Q: What are the two sequences?

A: The target is a DUF3194 domain-containing protein from Halobacteria: MPTAETVVNTAAEAAEGVIFSRYRQSTVRDIDITVTFENQILDVDIYLNVPEEASPEADAVIEDAITAAESAVDDLHAHSE

The starting nanobody, numbered sequentially along its chain, is: QVQLQESGGGLVQPGGSLRLSCAASGSISEFNSMGWYRQDPGKGRELVALIFSGGRTIYAGSVKGRFTISRDNAKNTVYLEMSSLKPEDTAVYYCNAYSFVDEIGSEEFWGQGTQVTVSS

Predicted structure:
Amino acid sequence: MPTAETVVNTAAEAAEGVIFSRYRQSTVRDIDITVTFENQILDVDIYLNVPEEASPEADAVIEDAITAAESAVDDLHAHSE
Amino acid sequence: QVQLQESGGGLVQPGGSLRLSCAASGSISEFNSMGWYRQDPGKGRELVALIFSGGRTIYAGSVKGRFTISRDNAKNTVYLEMSSLKPEDTAVYYCNAYSFVDEIGSEEFWGQGTQVTVSS
């Protein structure tokens, strides 16, 4: 069974992967990925600050990053079961 | 520039299978990621699957275990193999890719879409 720490780290790493596949690190002014896993509920909250002219749009990237985090955690549980 | 063209859509019964293809007019090895999105009329596009240049994949929860994304760099093509199709999977499916263009972010490439209809 994966620990809560493993779940949180797995989710955060997946979300970062998406974000930095869309933006160079030098483009990102600030990033804060907050992941909690309590009572089997995964909660992912992302703050992302990039220049207004950056493409793609940050909200779309955040949505994809959350999907990636959820997918990675689901993969982790499938292999544990 | 690089163009993406989807194919393989169609009408299929529930429980059926389809394989979508996305052919690029140039090399796909330089993209940071490629993927599939889908869209119902009047709604935004929903992520279905992504594949990164290193081969890692992600899937939306609604398609996990039923859909598989893959790529063939030699053919410059990305595939979406869909099985156990449900009426809820009915949508226009779009192929998409991202590539860095400068210090500000990445350029998005989109295909024109292919219709998938799952109906009795």
């Amino acid at each position: 069974m994966p620990t809560a720490e493993t779940v949180v780290n797995t989710a955060a790493e997946a979300a970062e992967g998406v974000i930095f596949s869309r933006y160079r690190q030098s483009t990102v002014r600030d990033i804060d990925i907050t992941v909690t896993f309590e009572n089997q509920i995964l909660d992912v909250d992302i703050y992302l600050n990039v220049p207004e002219e950056a493409s793609p749009e940050a909200d779309a990237v955040i949505e994809d990053a959350i999907t990636a985090a959820e997918s990675a955690v689901d993969d982790l549980h499938a292999h544990s079961e | 520039q690089v163009q993406l063209q989807e194919s393989g859509g169609g009408l299929v019964q529930p429980g059926g299978s389809l394989r979508l293809s996305c052919a690029a007019s140039g090399s796909i090895s330089e993209f940071n990621s490629m993927g599939w999105y889908r869209q119902d009329p009047g709604k935004g596009r929903e992520l279905v699957a992504l594949i990164f240049s290193g081969g890692r994949t992600i899937y939306a929860g609604s398609v996990k275990g039923r859909f598989t994304i893959s790529r063939d760099n030699a053919k410059n093509t990305v595939y979406l193999e869909m099985s156990s199709l449900k009426p809820e999977d009915t949508a226009v499916y779009y192929c998409n890719a991202y590539s860095f263009v400068d210090e500000i972010g990445s350029e998005e490439f989109w295909g024109q879409g292919t219709q998938v209809t799952v109906s009795s």

All structures and outcomes here are computed, not measured.

Q: Where does it sit?

A: Its CDR1 and CDR3 meet the target's Ser21 to Arg24, and CDR3 reaches the loop from Glu53 to Pro56. CDR2 and the framework lie against helices bearing the target's Val18 and Asp64 to Asp75. Each step mutates the parent, the best design so far.

Q: What does changing phenylalanine 52 to leucine in CDR2 do?

A: The variant ranks higher and becomes the parent. The ring lay against the target's Val18 and Ser21, whereas leucine settles on Gly17. The binder's Arg56 and Ile58 gain contacts with the target's Ala14 and Thr67, so the smaller side chain may let CDR2 sit closer.

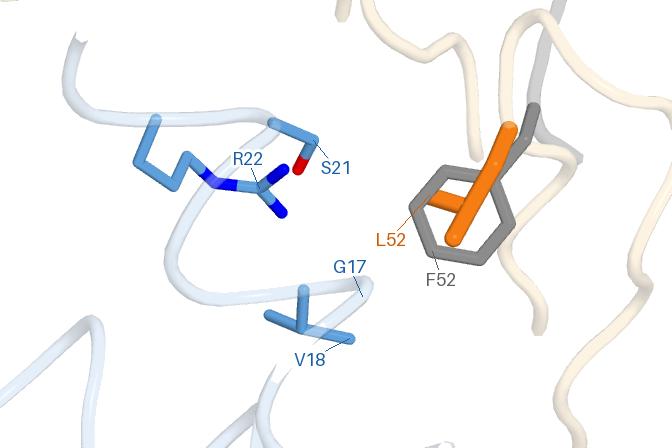
Phenylalanine 52 to leucine, with the old side chain gray, the new orange, and the target's Gly17, Val18 and Ser21 blue. Throughout, dashed lines are the polar contacts of just the one model drawn; some don't hold up in repeat predictions, and the text doesn't count them.

Q: And tyrosine 98 to glutamate with glycine 105 to alanine, both in CDR3?

A: The pair underperforms badly in silico, with no reliable placement. Tyr98 rested on the target's Arg22 and Pro56, while Gly105 only grazed the surface. Losing the ring or stiffening the loop could be responsible.

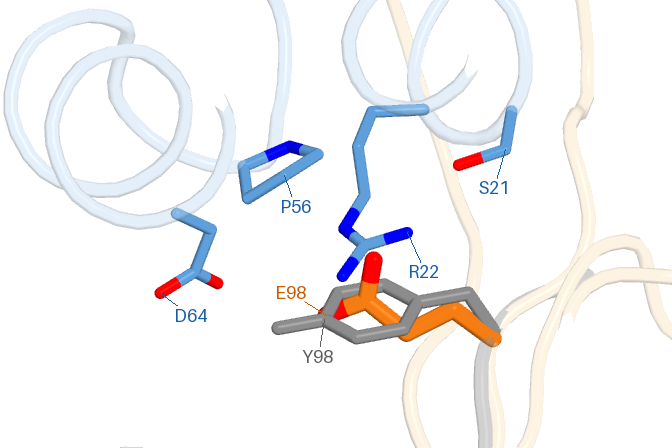
Tyrosine 98 to glutamate, overlaid on the parent's pose near target Arg22 and Pro56.

Q: What about leucine 52 to histidine with aspartate 102 to glutamine?

A: This is far less likely to bind, by the model, and its position is uncertain. Polar histidine may suit the target's Gly17 poorly. In CDR3, Asp102 bonded to the target's Arg24 through its backbone, so glutamine's effect is unclear.

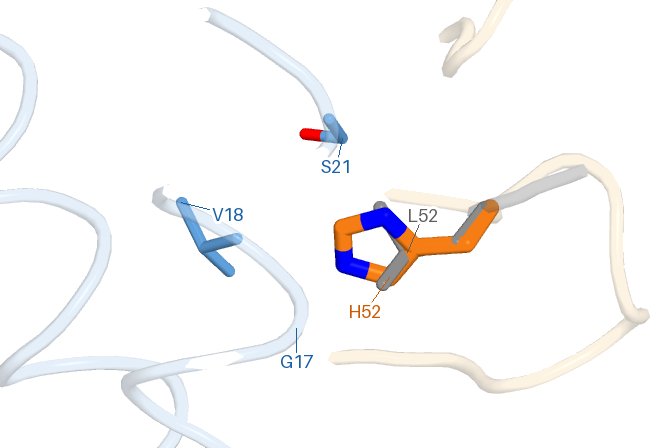
Leucine 52 to histidine, overlaid on the parent's pose near target Gly17.

Q: Isoleucine 104 to glutamine and glutamate 108 to isoleucine, in CDR3?

A: The ranking is about the same, so the parent stays. Position 104 trades contact with the target's Glu53 and Ala54 for a backbone hydrogen bond to Ser55, and Ile108 rests more fully on Pro56. Gains and losses may cancel.

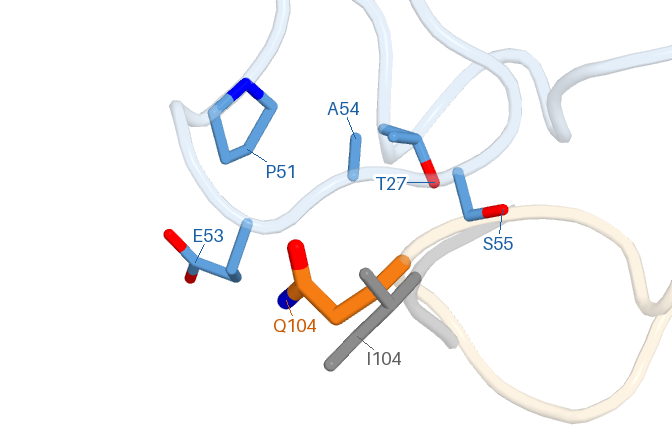
Isoleucine 104 to glutamine, beside target Glu53, Ala54 and Ser55.

Q: How about tyrosine 59 to phenylalanine in CDR2, with tyrosine 98 to glutamine?

A: It is expected to be a weaker binder. Position 59 keeps its backbone bond to the target's Ser71. Gln98 touches the target's Arg22 but not Pro56, and the binder's Ser106 loses contacts with Arg22, which suggests the ring at 98 supports CDR3.

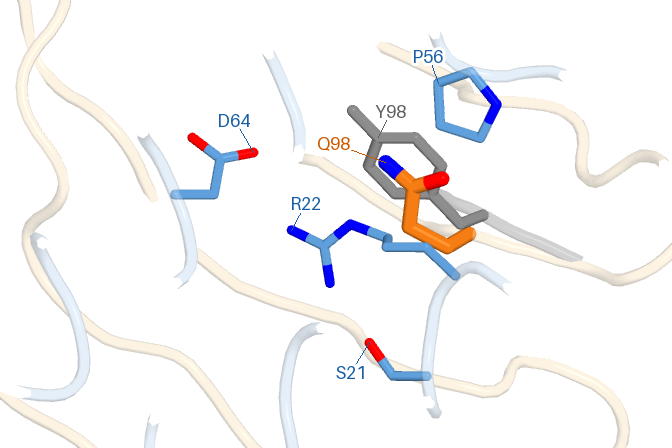
Tyrosine 98 to glutamine, beside target Arg22 and Pro56.

Q: Leucine 50 to glutamate in CDR2, with glycine 105 to aspartate?

A: The variant ranks far lower and cannot be placed reliably. Both original residues only skimmed the target, around Arg22. Two new negative charges may be costly against this acidic protein.

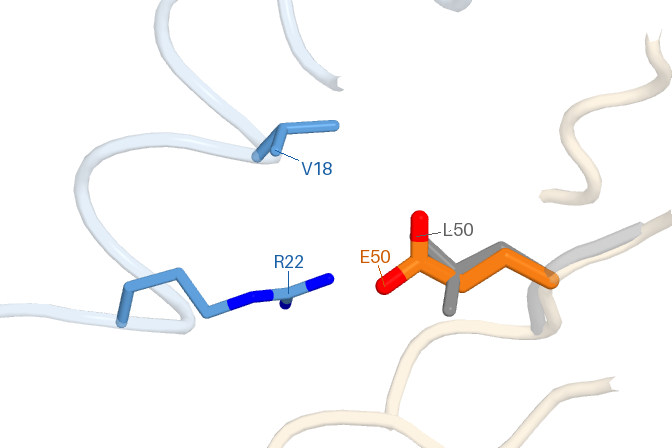
Leucine 50 to glutamate, overlaid on the parent's pose near target Val18 and Arg22.

Q: What happens with phenylalanine 100 to glutamate and isoleucine 104 to arginine, in CDR3?

A: This outperforms the parent in silico and replaces it. Glu100 gives up the ring's spread over the target's Ser21 to Arg24 but forms a salt bridge with Arg24. Arg104 forms one with the target's Glu53 and bonds backbone to backbone with Ser55. The pose shifts, rearranging CDR1's hydrogen bonds. Matched charges plausibly help, though neither mutation is isolated.

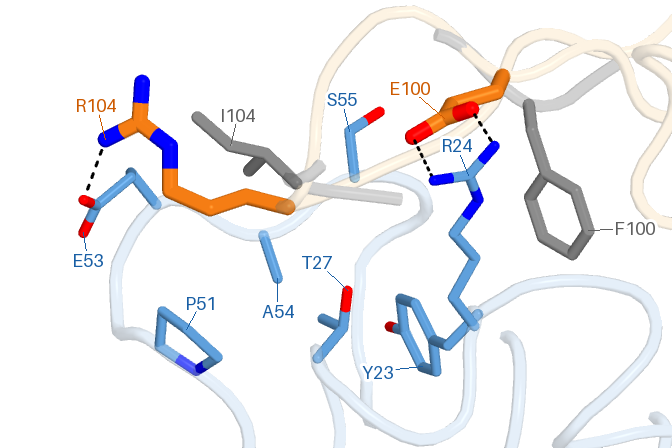
Phenylalanine 100 to glutamate and isoleucine 104 to arginine, with target Arg24, Glu53 and Ser55.

Q: Isoleucine 58 to leucine in CDR2, with tyrosine 98 to aspartate?

A: It is expected to be a much weaker binder, without a dependable pose. In this parent, Ile58 lies on the target's Ala14 and Gly17, and Tyr98 hydrogen-bonds to Arg22 while covering Pro56. Aspartate is probably too short to do both.

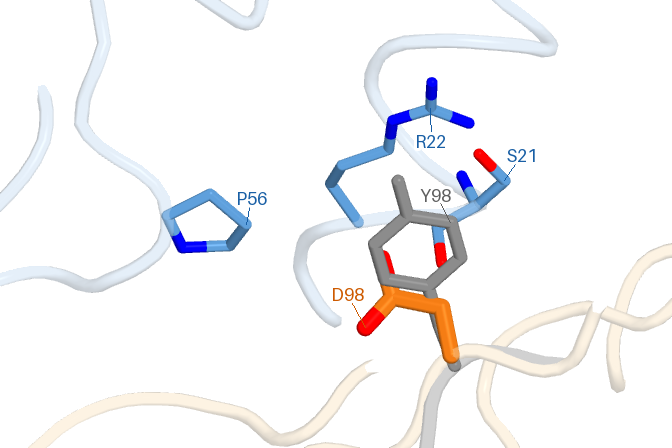
Tyrosine 98 to aspartate, overlaid on the parent's pose near target Arg22 and Pro56.

Q: And leucine 52 to phenylalanine, arginine 56 to glutamate and arginine 104 to isoleucine?

A: Together they rank far lower, and the pose is unresolved. Leu52 was touching the target's Phe20 and Ser21. The arginines formed salt bridges with the target's Glu16 and Glu53; both are removed, and Glu56 may be repelled.

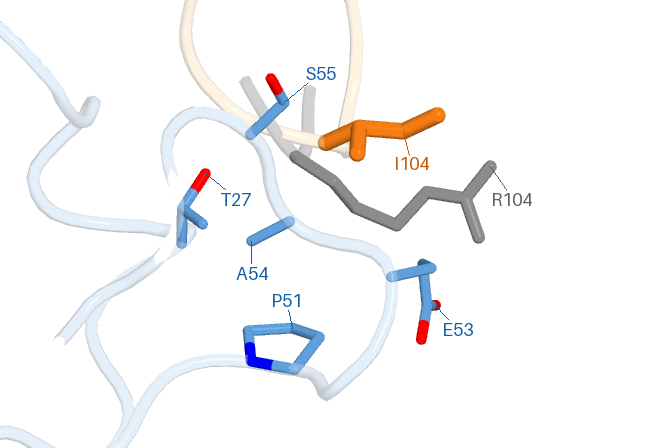
Arginine 104 to isoleucine, with target Glu53, Ala54 and Ser55.

Q: Arginine 104 to isoleucine again, with glycine 105 to tyrosine?

A: By the model, this is much less likely to bind, and no trustworthy pose emerges. Isoleucine cannot pair with the target's Glu53, and tyrosine may crowd the loop near the target's Thr27 and Ser55.

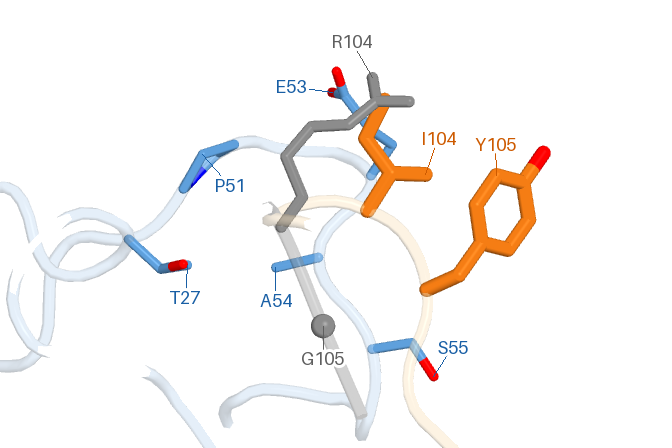
Arginine 104 to isoleucine and glycine 105 to tyrosine, overlaid on the parent's pose near target Glu53 and Ser55.

Q: What of aspartate 102 to threonine alone?

A: It ranks lower. Neither residue touches the target consistently, so the contacts do not explain why.

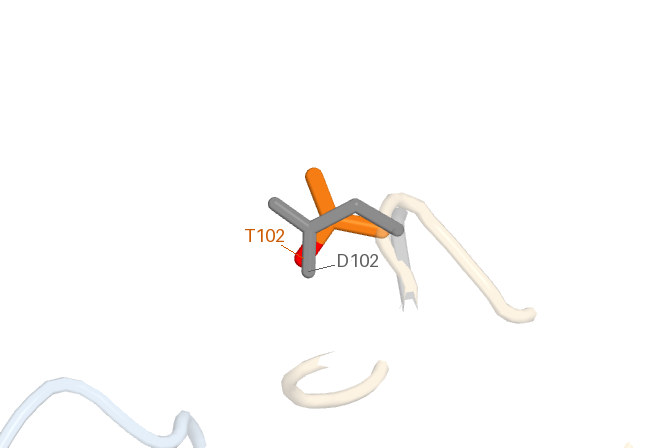
Aspartate 102 to threonine, with no target residue close enough to draw.

Q: Serine 33 to alanine in CDR1, with leucine 50 and glycine 105 each to glutamine?

A: The trio underperforms heavily in silico. Ala33 loses serine's hydrogen bond to the target's Ser21 backbone. Position 50 swaps nonpolar contact with the target's Val18 for a hydrogen bond to Arg22, and Gln105 leans on Ser55. The pose shifts and the binder's Leu52 leaves Phe20 and Ser21; the new contacts apparently do not compensate.

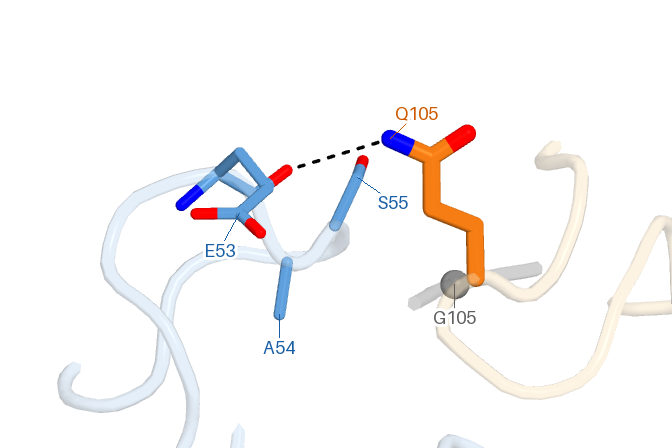
Glycine 105 to glutamine, beside target Glu53, Ala54 and Ser55.

Q: Tyrosine 98 to histidine by itself?

A: That ranks far lower. Histidine still bonds to the target's Arg22 and adds Ser21, but loses Pro56. Elsewhere, the binder's Glu46 comes close to the target's like-charged Asp75. Tyrosine's longer reach seems to matter beyond hydrogen bonding.

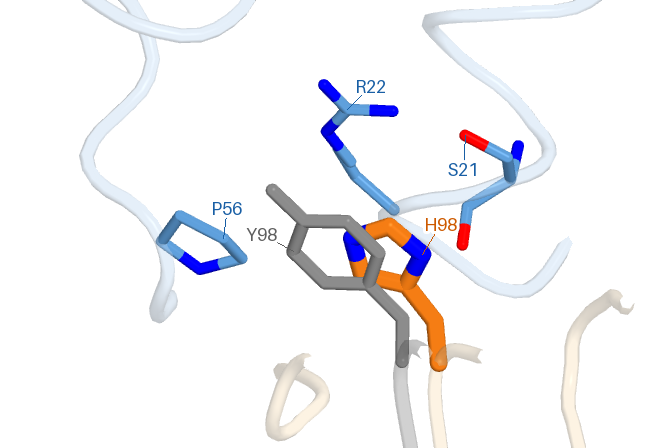
Tyrosine 98 to histidine, with target Ser21, Arg22 and Pro56.

Q: Serine 33 to glutamine, arginine 104 to tyrosine and serine 106 to glutamine?

A: A much weaker binder is expected, with no settled pose. The serines bonded to the target's backbone, Ser33 at Ser21 and Ser106 at Arg22 and Ser55, where glutamine may not fit. Tyrosine also forfeits the salt bridge to Glu53.

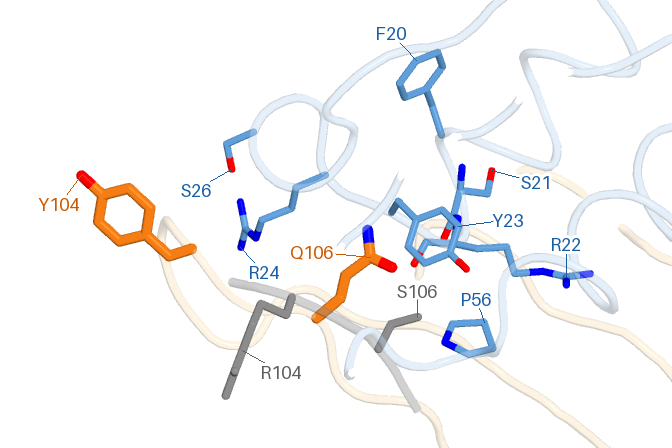
Serine 106 to glutamine and arginine 104 to tyrosine, with target Arg22, Tyr23 and Pro56.

Q: How does isoleucine 58 to threonine fare?

A: It underperforms by a wide margin in silico. Threonine keeps the target's Ala14 but loses Gly17, suggesting this helix face favors a larger, nonpolar side chain.

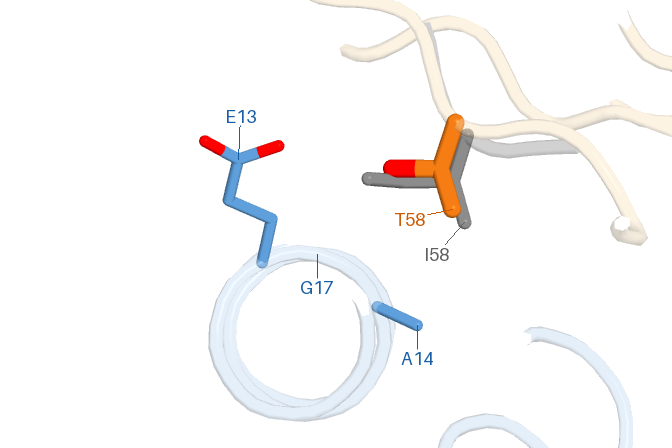
Isoleucine 58 to threonine, beside target Ala14 and Gly17.

Q: Leucine 50 to isoleucine, glutamate 100 to isoleucine and aspartate 102 to threonine?

A: The combination ranks higher and is carried forward. Ile100 exchanges the salt bridge for broad contact with the target's Ser21 to Arg24, and position 50 moves from Val18 to Asp64. As the pose shifts, the binder's Ser33 and Tyr37 regain hydrogen bonds to Arg22 and Asp64. Thr102 only brushes Arg24 and Thr27 and ranked lower alone, so the isoleucines may supply the gain.

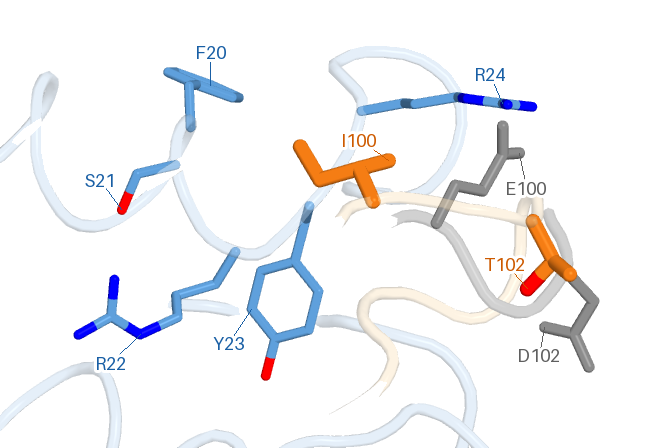
Glutamate 100 to isoleucine and aspartate 102 to threonine, with target Ser21 to Arg24.

Q: Which design is best overall?

A: That last one, which ranks far above the start and has a confidently predicted interface. It carries Ile50, Leu52, Ile100, Thr102 and Arg104: QVQLQESGGGLVQPGGSLRLSCAASGSISEFNSMGWYRQDPGKGRELVAIILSGGRTIYAGSVKGRFTISRDNAKNTVYLEMSSLKPEDTAVYYCNAYSIVTERGSEEFWGQGTQVTVSS

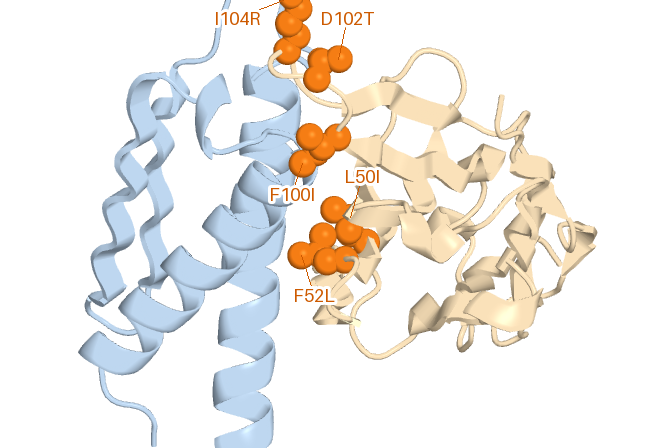
The final complex, target pale blue and binder pale orange, with side chains that differ from the start as orange spheres.

Q: What does this target want from a binder?

A: The predictions favor Tyr98 spanning the target's Arg22 and Pro56, and aliphatic side chains at binder positions 50, 52 and 58 against the helices. With less certainty, since they changed in groups, they favor isoleucine at 100 along Ser21 to Arg24, arginine at 104 beside Glu53, and small residues at 33, 105 and 106. The binder's Tyr37, Tyr59 and Lys64 provide polar links to the target's Asp64, Ser71 and Asp75.

The clearest things to avoid are histidine at 98 and threonine at 58. Every other replacement of Tyr98 or Gly105, and every polar residue at 50 or 52, also appears in a lower-ranked design, though always alongside other mutations.